The most distinctive residue of the site was a target lysine that lay on a short stretch of helix, directly after a leucine. It offered a binder three kinds of contact: a charged tip, a hydrocarbon stem and an accessible backbone. The target was an AMP-binding enzyme C-terminal domain-containing protein, possibly a single domain of it, and the binder was a helical minibinder of 79 residues. All structures and binding effects described here came from computation rather than measurement.

Target sequence: MSGRLLEGADAITPSRCRDQVVLLEGGYAKVVGRLKEMIIRGGENIFPKEIEDMLQTHPDILEAQVFGVDDARLGEELCCCLRLTDGSTLTPEGIRAYSKGKIAHYKIPRHIHFVTEFPKTASGKIQKYKLKEQMNKKLEETKK

Starting design: GPEMKKEIIKAIAIKMVDFVIKFLEENPGLSPEFLKIARRYRKFFKENAYTLQEAEDGLDDLLDFIEDVKDEVREKRNQ

Folding the sequences together gives this model.
Amino acid sequence: MSGRLLEGADAITPSRCRDQVVLLEGGYAKVVGRLKEMIIRGGENIFPKEIEDMLQTHPDILEAQVFGVDDARLGEELCCCLRLTDGSTLTPEGIRAYSKGKIAHYKIPRHIHFVTEFPKTASGKIQKYKLKEQMNKKLEETKK
Amino acid sequence: GPEMKKEIIKAIAIKMVDFVIKFLEENPGLSPEFLKIARRYRKFFKENAYTLQEAEDGLDDLLDFIEDVKDEVREKRNQ
């Protein structure tokens, strides 16, 4: 790994921007959601947090990660990866049935997968972009 | 005033995003998702169709995204 790569990354965050972040610490906690996580499904902007919060109300669901996967018709389609309690018998159909009436129909995930762990940084931050890449690869392989 | 602060945030954000895009194009070993995301931020700030609060939230969100890019760079250094 070259030092040039690391130098470039460090130059992304100038000190002036850091000072502005401090000035904004006054509680700008927005409900809108993050653009980096935004899903564009058939021209509709969908923010995962709303869907994740609904799913995590289910007693068997320990953790939900919702993201967009590539879709030929829609651009992106909704996918969720769920970590369940041990011994859970919850199925994708059970998830869809649970979601009905709790969130708009078009926000119910099309692709539902169960996982035991999520990709994380050393500090424990979930790396949703890696999960999206993993699922895109898996879905492309199943089309063959 | 609010319009001046909004214009300052836009100028800063566009400079940051343009630098990030150039960096990502020069480092194709990084996740291709990052370019897609960076272009979303660029579009958001260029369209100028937001309030001051949304500009402030958008800048904070962009900074968090930049940390994701920095995290991946650090990970590849350690491979």
């Amino acid at each position: 790994m070259s030092g040039r790569l690391l130098e470039g990354a460090d130059a992304i965050t100038p000190s002036r921007c850091r000072d502005q972040v401090v000035l904004l610490e006054g509680g700008y906690a927005k409900v809108v959601g993050r653009l980096k996580e935004m899903i564009i499904r058939g021209g509709e902007n969908i923010f995962p947090k709303e869907i994740e919060d609904m799913l995590q109300t289910h007693p068997d669901i320990l953790e939900a990660q919702v993201f967009g996967v590539d879709d030929a018709r829609l651009g992106e389609e909704l996918c969720c990866c769920l970590r369940l309690t041990d011994g859970s018998t919850l199925t994708p159909e059970g998830i869809r049935a649970y979601s009905k009436g709790k969130i708009a129909h078009y926000k119910i995930p099309r692709h539902i997968h169960f996982v035991t762990e999520f990709p994380k940084t050393a500090s424990g931050k979930i790396q949703k972009y890696k999960l999206k890449e993993q699922m895109n690869k898996k879905l492309e392989e199943t089309k063959k | 005033g609010p319009e001046m602060k909004k214009e300052i945030i836009k100028a800063i954000a566009i400079k940051m995003v343009d630098f990030v895009i150039k960096f990502l194009e020069e480092n194709p070993g990084l996740s291709p998702e990052f370019l897609k995301i960076a272009r979303r931020y660029r579009k958001f700030f260029k369209e100028n169709a937001y309030t001051l609060q949304e500009a402030e939230d958008g800048l904070d969100d962009l900074l968090d995204f930049i940390e994701d890019v920095k995290d991946e760079v650090r990970e590849k250094r350690n491979q």

That lysine, Lys36, lay against the binder's Ile37 and Tyr41 in helix 2 and Phe65 in helix 3, and formed salt bridges with the binder's Asp64 and Asp68. Nearby, the target's Tyr129 met the binder's Ser31, Phe34 and Glu72. Each step applied its changes to the running best and was compared with it.

The first step, Y41M/F44Y, gave much higher predicted affinity and became the running best. In binder helix 2, Met41 kept the packing against the target's Leu35 and Lys36 but gave up the tyrosine's hydrogen bond to the Lys36 backbone. Tyr44 covered Leu35 as phenylalanine had. The binder shifted, so that its Glu33 hydrogen-bonded to the target's Asn136, its own Lys36 paired with the target's Asp70, and its Arg40 lay against the target's Met38. Flexible methionine may have allowed a better fit, although neither change was tested alone.

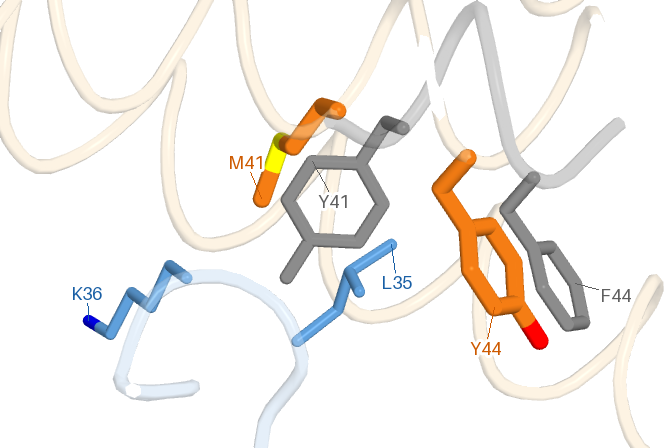
Y41M/F44Y beside the target's Leu35 and Lys36, with old side chains in gray, new ones in orange and target residues in blue. Throughout, dashed lines are the polar contacts of just the one model drawn; the text follows the consensus of the predictions, so the two can differ.

E33Q/F45V was predicted to bind more weakly and was dropped. Near the start of helix 2, Gln33 replaced a salt bridge to the target's Lys132 with a neutral hydrogen bond and lost the link to Asn136. Val45, like the phenylalanine before it, only grazed the target's Leu35. New contacts formed elsewhere as the binder moved, but apparently did not compensate.

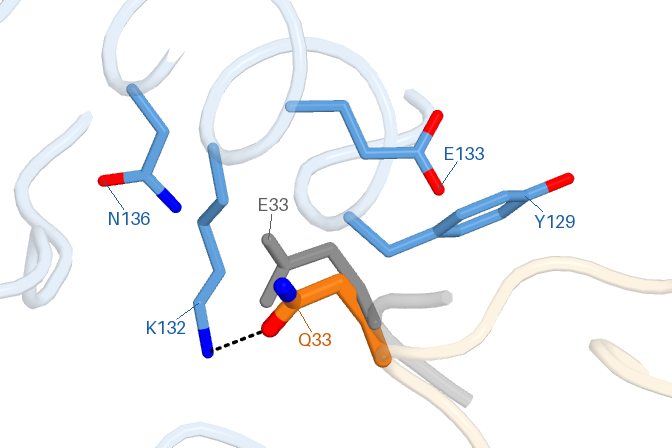
E33Q with the target's Tyr129, Lys132, Glu133 and Asn136.

With R40K/Q53M, predicted affinity was higher, and both changes were carried forward. The binder's Lys40 retained the arginine's salt bridge to the target's Glu76, its hydrogen bond to the Met38 backbone and its packing against Ile40, while losing the packing against Met38. It also remained near the target's like-charged Lys132. Position 53, in helix 3, had no persistent target contact in either form. The contacts did not explain the gain.

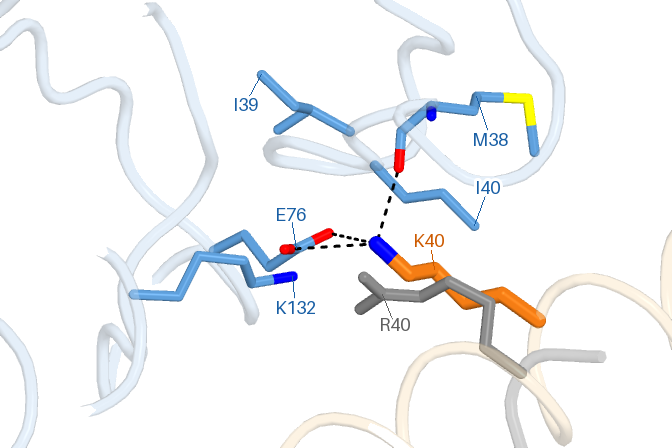
R40K among the target's Met38, Ile40, Glu76 and Lys132.

D61E/F65Q was predicted to be strongly deleterious. In helix 3, Asp61 had bridged to the target's Arg18 and Arg34 and hydrogen-bonded to the Leu35 backbone, while Phe65 had rested against the target's Lys36. The variant could not be placed reliably, so its contacts were unknown. A longer acid may have fitted poorly beside the backbone, and polar glutamine would be a poorer cover for the lysine stem.

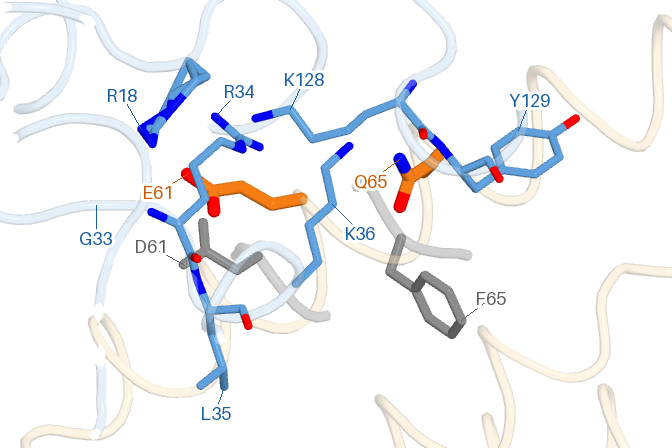
D61E/F65Q laid onto the earlier design's pose, near the target's Arg18, Arg34, Leu35 and Lys36.

The next step, I37S/F65L, was far inferior by the score. Both original side chains had packed against the target's Lys36. Ser37 hydrogen-bonded to that residue's backbone instead, Leu65 hardly reached it, and the binder moved. One new hydrogen bond seemed a poor exchange for nonpolar enclosure of the lysine.

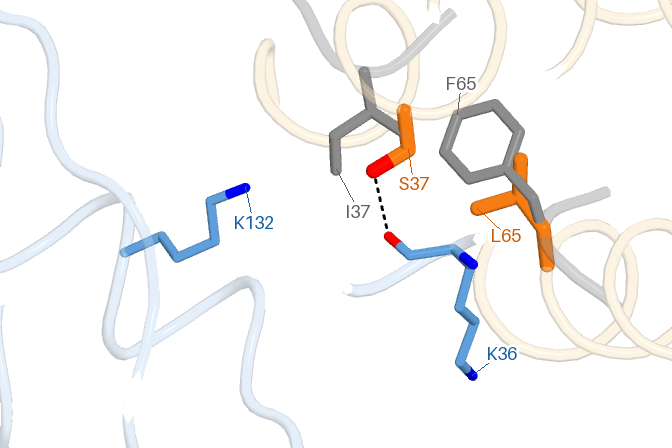
I37S/F65L with the target's Lys36 and Lys132.

Predicted affinity was lower for Y44W/E72F. The larger Trp44 reached the target's Met38 as well as Leu35. In helix 3, Phe72 still lay against the target's Tyr129 but could not make the hydrogen bond that glutamate had provided. The added aromatic surface may not have made up for that polar contact.

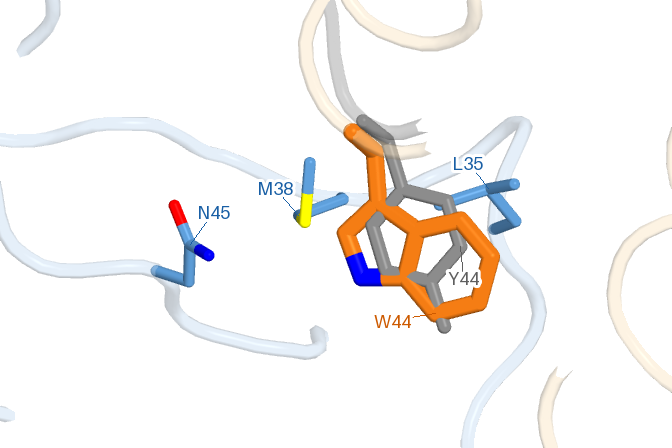
Y44W beside the target's Leu35, Met38 and Asn45.

K40R/Y44F, which restored two starting residues, was predicted to destabilize the complex. Arg40 regained its packing against the target's Met38 and Phe44 stayed on Leu35, although the binder's Phe45 lost touch with that leucine. The contacts offered little explanation, but the result was consistent with lysine at 40, tyrosine at 44, or both having contributed to the earlier gains.

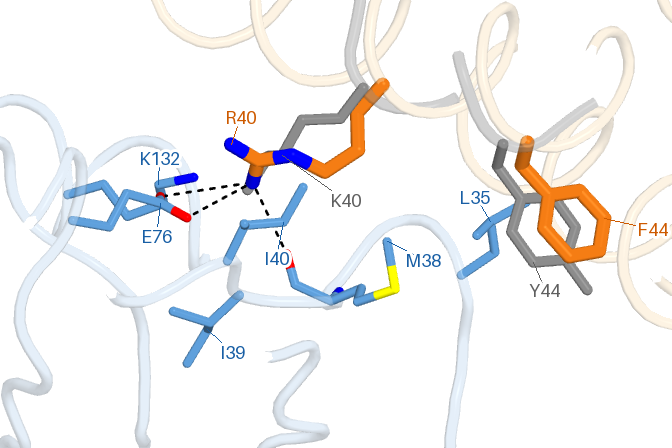
K40R/Y44F with the target's Leu35, Met38, Ile40, Glu76 and Lys132.

S31N/Y44F was predicted to bind much more weakly. In the loop before helix 2, Asn31 kept serine's hydrogen bond to the target's Glu133 and added one to the Tyr129 backbone, while Phe44 again covered Leu35. However, the binder shifted, its Glu72 lost Tyr129, and its Glu33 approached the target's like-charged Asp70. Y44F had caused no such shift in the preceding step, which suggested that the larger loop residue displaced the binder.

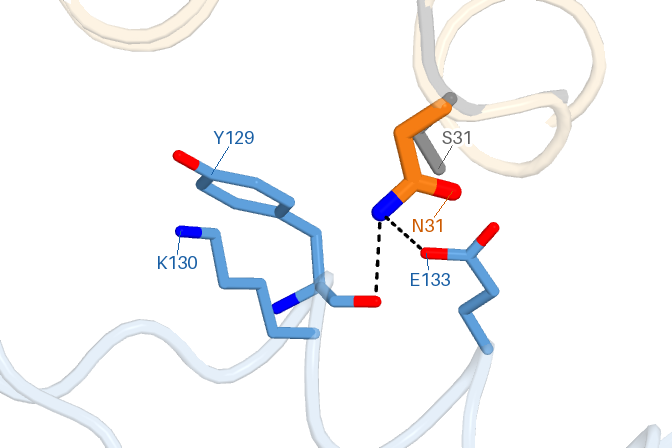
S31N near the target's Tyr129, Lys130 and Glu133, with the old binder laid onto the new pose.

E33V/F45L lowered predicted affinity. Val33 packed against the target's Tyr129, Lys132 and Glu133 but could not hydrogen-bond to Asn136, and Leu45 kept the contact with Leu35. The binder shifted and picked up contacts elsewhere. As with glutamine at 33, the decline coincided with loss of the Asn136 bond, suggesting that this polar patch suited glutamate better.

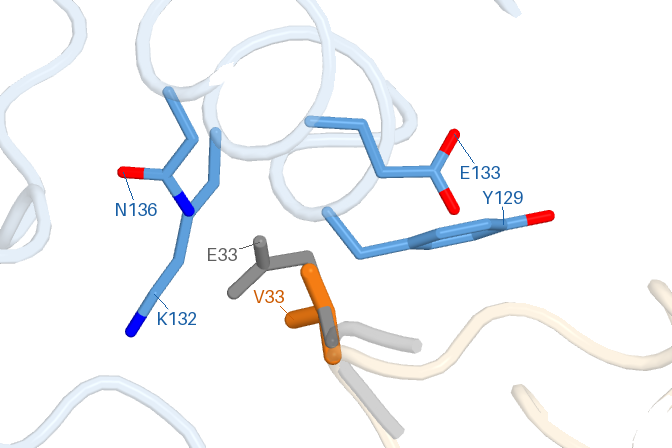
E33V with the target's Tyr129, Lys132, Glu133 and Asn136.

D61Q/D64Y was predicted to destabilize the complex greatly. The two aspartates in helix 3 had together formed salt bridges with the target's Arg18, Arg34 and Lys36. In the altered pose, Gln61 hydrogen-bonded to the Arg18 backbone and Tyr64 to that of the target's Arg16. Neutral side chains thus found new partners but left the basic patch without those countercharges, a likely cost.

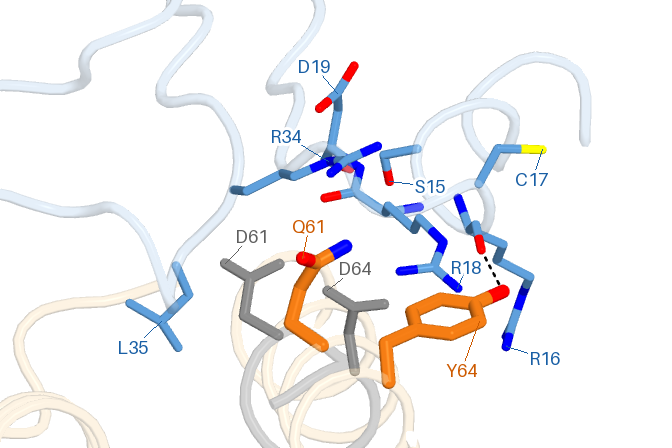
D61Q/D64Y near the target's Arg16, Arg18, Arg34 and Leu35.

For F34Q/F65Y, predicted affinity was far lower. Phe34 in helix 2 had packed against the target's Tyr129, and Phe65 against its Lys36. No dependable binding mode emerged for the variant. Both changes put polar groups into nonpolar contacts, and either could have been responsible.

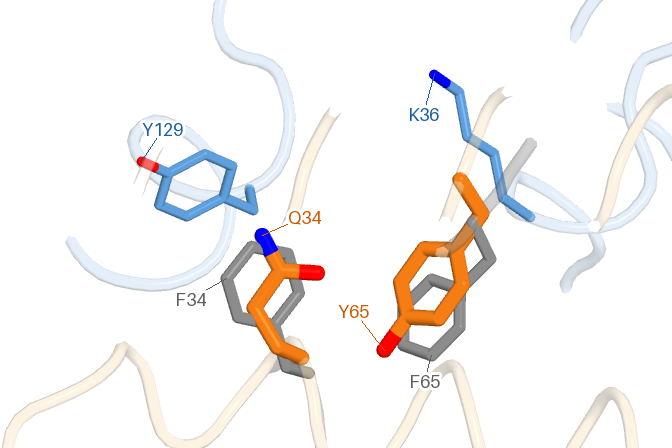
F34Q/F65Y with the target's Lys36 and Tyr129.

M41E/D64N proved far inferior by the score, and its position on the target was also uncertain. Met41 had covered the target's Leu35 and Lys36, while Asp64 had paired with Arg34 and Lys36. Placing a carboxylate against leucine was probably costly, and asparagine kept the shape of aspartate without the charge needed for its salt bridges.

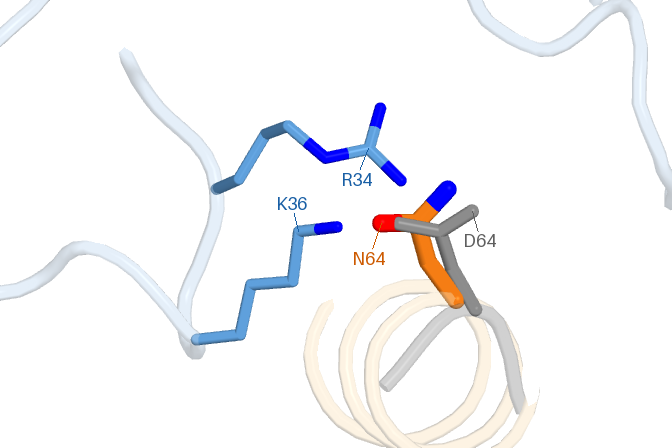
D64N laid onto the earlier design's pose, beside the target's Arg34 and Lys36.

M53Q/D61S was predicted to bind more tightly and became the running best. Position 53 returned to glutamine, still without a lasting target contact. Ser61 gave up the salt bridges to the target's Arg18 and Arg34 but hydrogen-bonded to the backbone of both Leu35 and Lys36. The binder's Asp60 now paired with Arg34, and its Tyr44 reached the target's Met38. A short side chain able to bond to the backbone therefore appeared to matter more than charge at 61, although the serine was not tested alone.

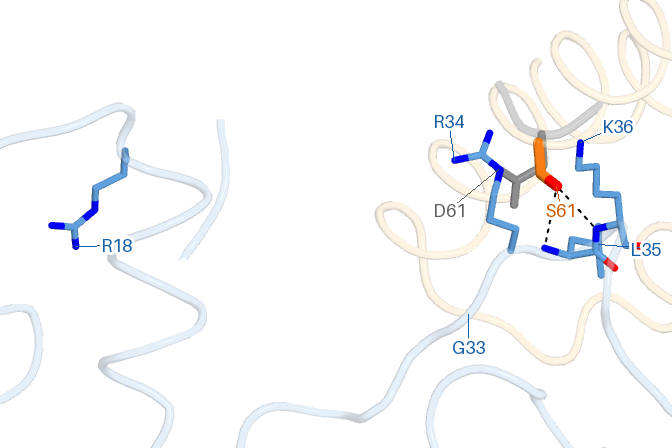
D61S with the target's Arg18, Arg34, Leu35 and Lys36.

E33D/S61Q was predicted to be highly deleterious. The shorter Asp33 formed a salt bridge with the target's Lys132 but lost its packing and the bond to Asn136. Gln61 bonded to the backbone of the target's Gly33 and Leu35 rather than Leu35 and Lys36. The binder shifted, and its Ser31 and Phe34 both left the target's Tyr129. As before, a longer residue at 61 accompanied a disturbed fit.

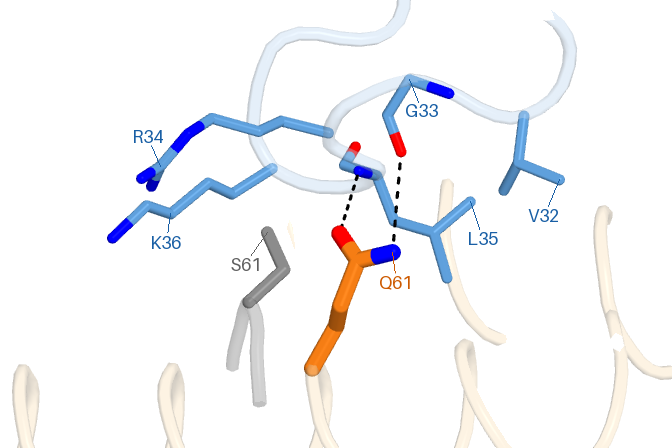
S61Q along the target's Gly33, Arg34, Leu35 and Lys36.

Predicted affinity fell sharply with I37V/E75R. The smaller Val37 still touched the target's Lys36, though the pose changed. Late in helix 3, Glu75 had hydrogen-bonded to the target's Gln127 and paired with Lys130. Arg75 lost both interactions and set a positive charge beside that lysine, making repulsion a plausible contributor.

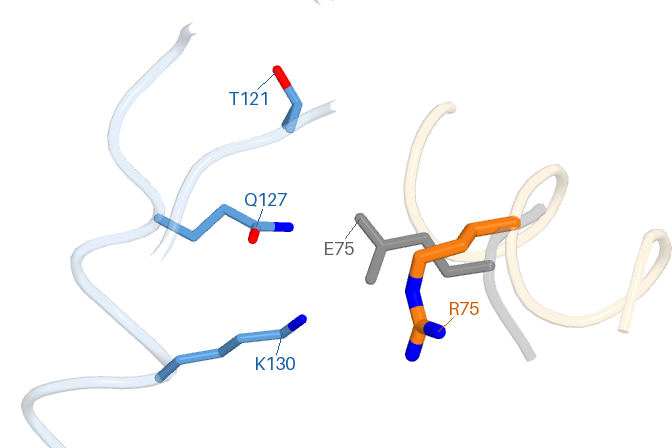
E75R near the target's Thr121, Gln127 and Lys130.

D64H/D68M was predicted to bind far more weakly. Both aspartates had formed salt bridges with the target's Lys36 and Lys125, and Asp64 also with Arg34. The variant had no trustworthy placement, probably because neither histidine nor methionine could supply negative charge to this basic cluster.

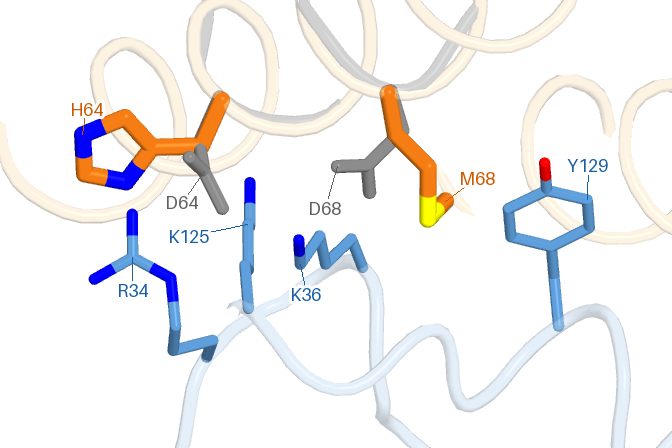
D64H/D68M laid onto the earlier design's pose, near the target's Arg34, Lys36 and Lys125.

F45L/E75L was inferior by the score. Leu45 preserved the contact with the target's Leu35, but Leu75 found no stable partner in place of Gln127 and Lys130. The binder's Glu72 also stopped packing against the target's Tyr129. The penalty was smaller than in the step with Arg75, consistent with removal of a charge costing less than its reversal, although the accompanying changes differed.

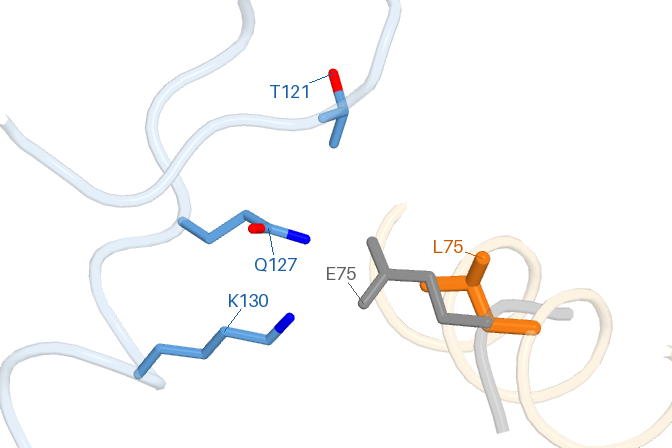
E75L near the target's Thr121, Gln127 and Lys130.

With E33N/F34L, the complex was predicted to be much less stable. Asn33 stayed against the target's Lys132 and Glu133 but lacked the hydrogen bond to Asn136. Leu34 still met the target's Tyr129, without an aromatic face to offer it, and the binder moved. Reach at 33 and ring packing at 34 may both have mattered.

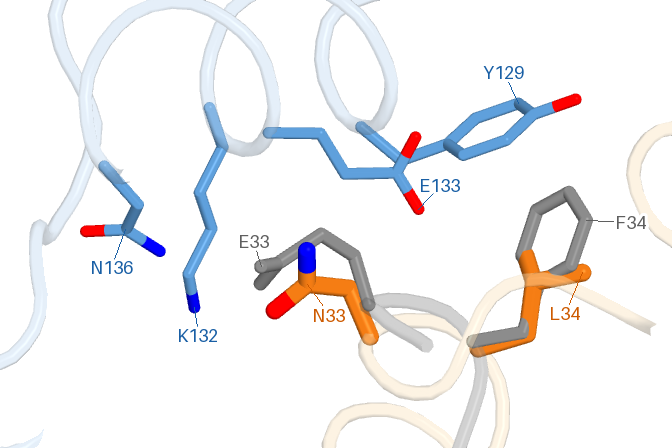
E33N/F34L with the target's Tyr129, Lys132, Glu133 and Asn136.

P32K/K40Y gave far lower predicted affinity. At the start of helix 2, Lys32 lost proline's packing against the target's Glu133 and formed no steady salt bridge in return. Tyr40 lay against the target's Leu35 and Met38, abandoning the Glu76 salt bridge, the Met38 backbone bond and the Ile40 contact. The binder's Tyr44 also lost Met38. Removing the like charge near the target's Lys132 apparently did not offset these losses.

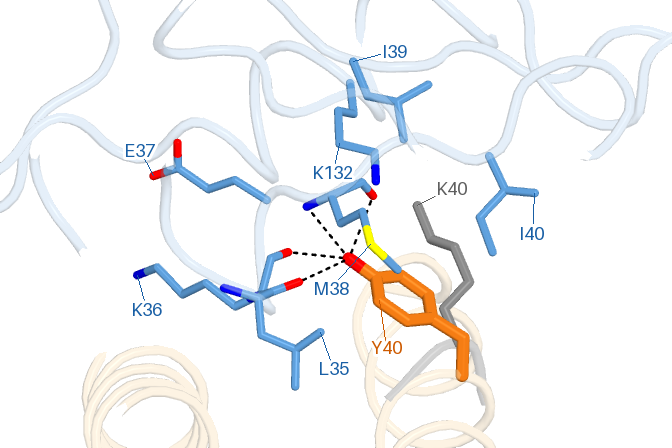
P32K/K40Y, shown at position 40, with the target's Leu35, Met38, Ile40 and Lys132.

The best design overall was the one obtained with M53Q/D61S. It differed from the start by R40K/Y41M/F44Y/D61S, had a confidently modelled interface, and was predicted to bind much more tightly.

Final design: GPEMKKEIIKAIAIKMVDFVIKFLEENPGLSPEFLKIARKMRKYFKENAYTLQEAEDGLDSLLDFIEDVKDEVREKRNQ

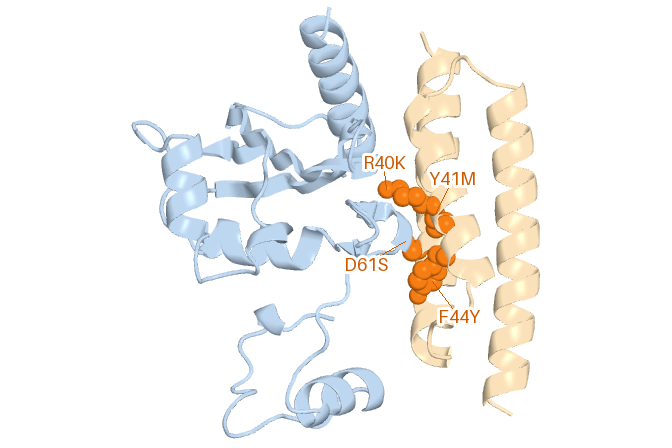
The whole final complex, with the target in pale blue, the binder in pale orange and the side chains that differ from the start as orange spheres.

Because changes came in pairs, the preferences at single positions remained inferences. The predictions favored a binder that enclosed the target's Leu35 and Lys36 with nonpolar and aromatic side chains, here Ile37, Met41, Tyr44, Phe45 and Phe65. They favored a small hydrogen-bonding residue, Ser61, against the backbone of that segment, and acids at binder positions 60, 64 and 68 facing the target's Arg34, Lys36 and Lys125. On the target's Tyr129 helix, the preferred binder residues were a compact Ser31, Pro32, an aromatic Phe34, and glutamates at 33, 72 and 75 that reached the target's Asn136, Tyr129 and Lys130, respectively. Lysines at binder positions 36 and 40 complemented the target's Asp70 and Glu76. The predictions disfavored smaller or more polar residues around the target's Lys36 stem, longer ones at binder positions 31 and 61, loss of the basic residue at 40, and neutralization or reversal of the acids at 33, 64, 68, 72 and 75.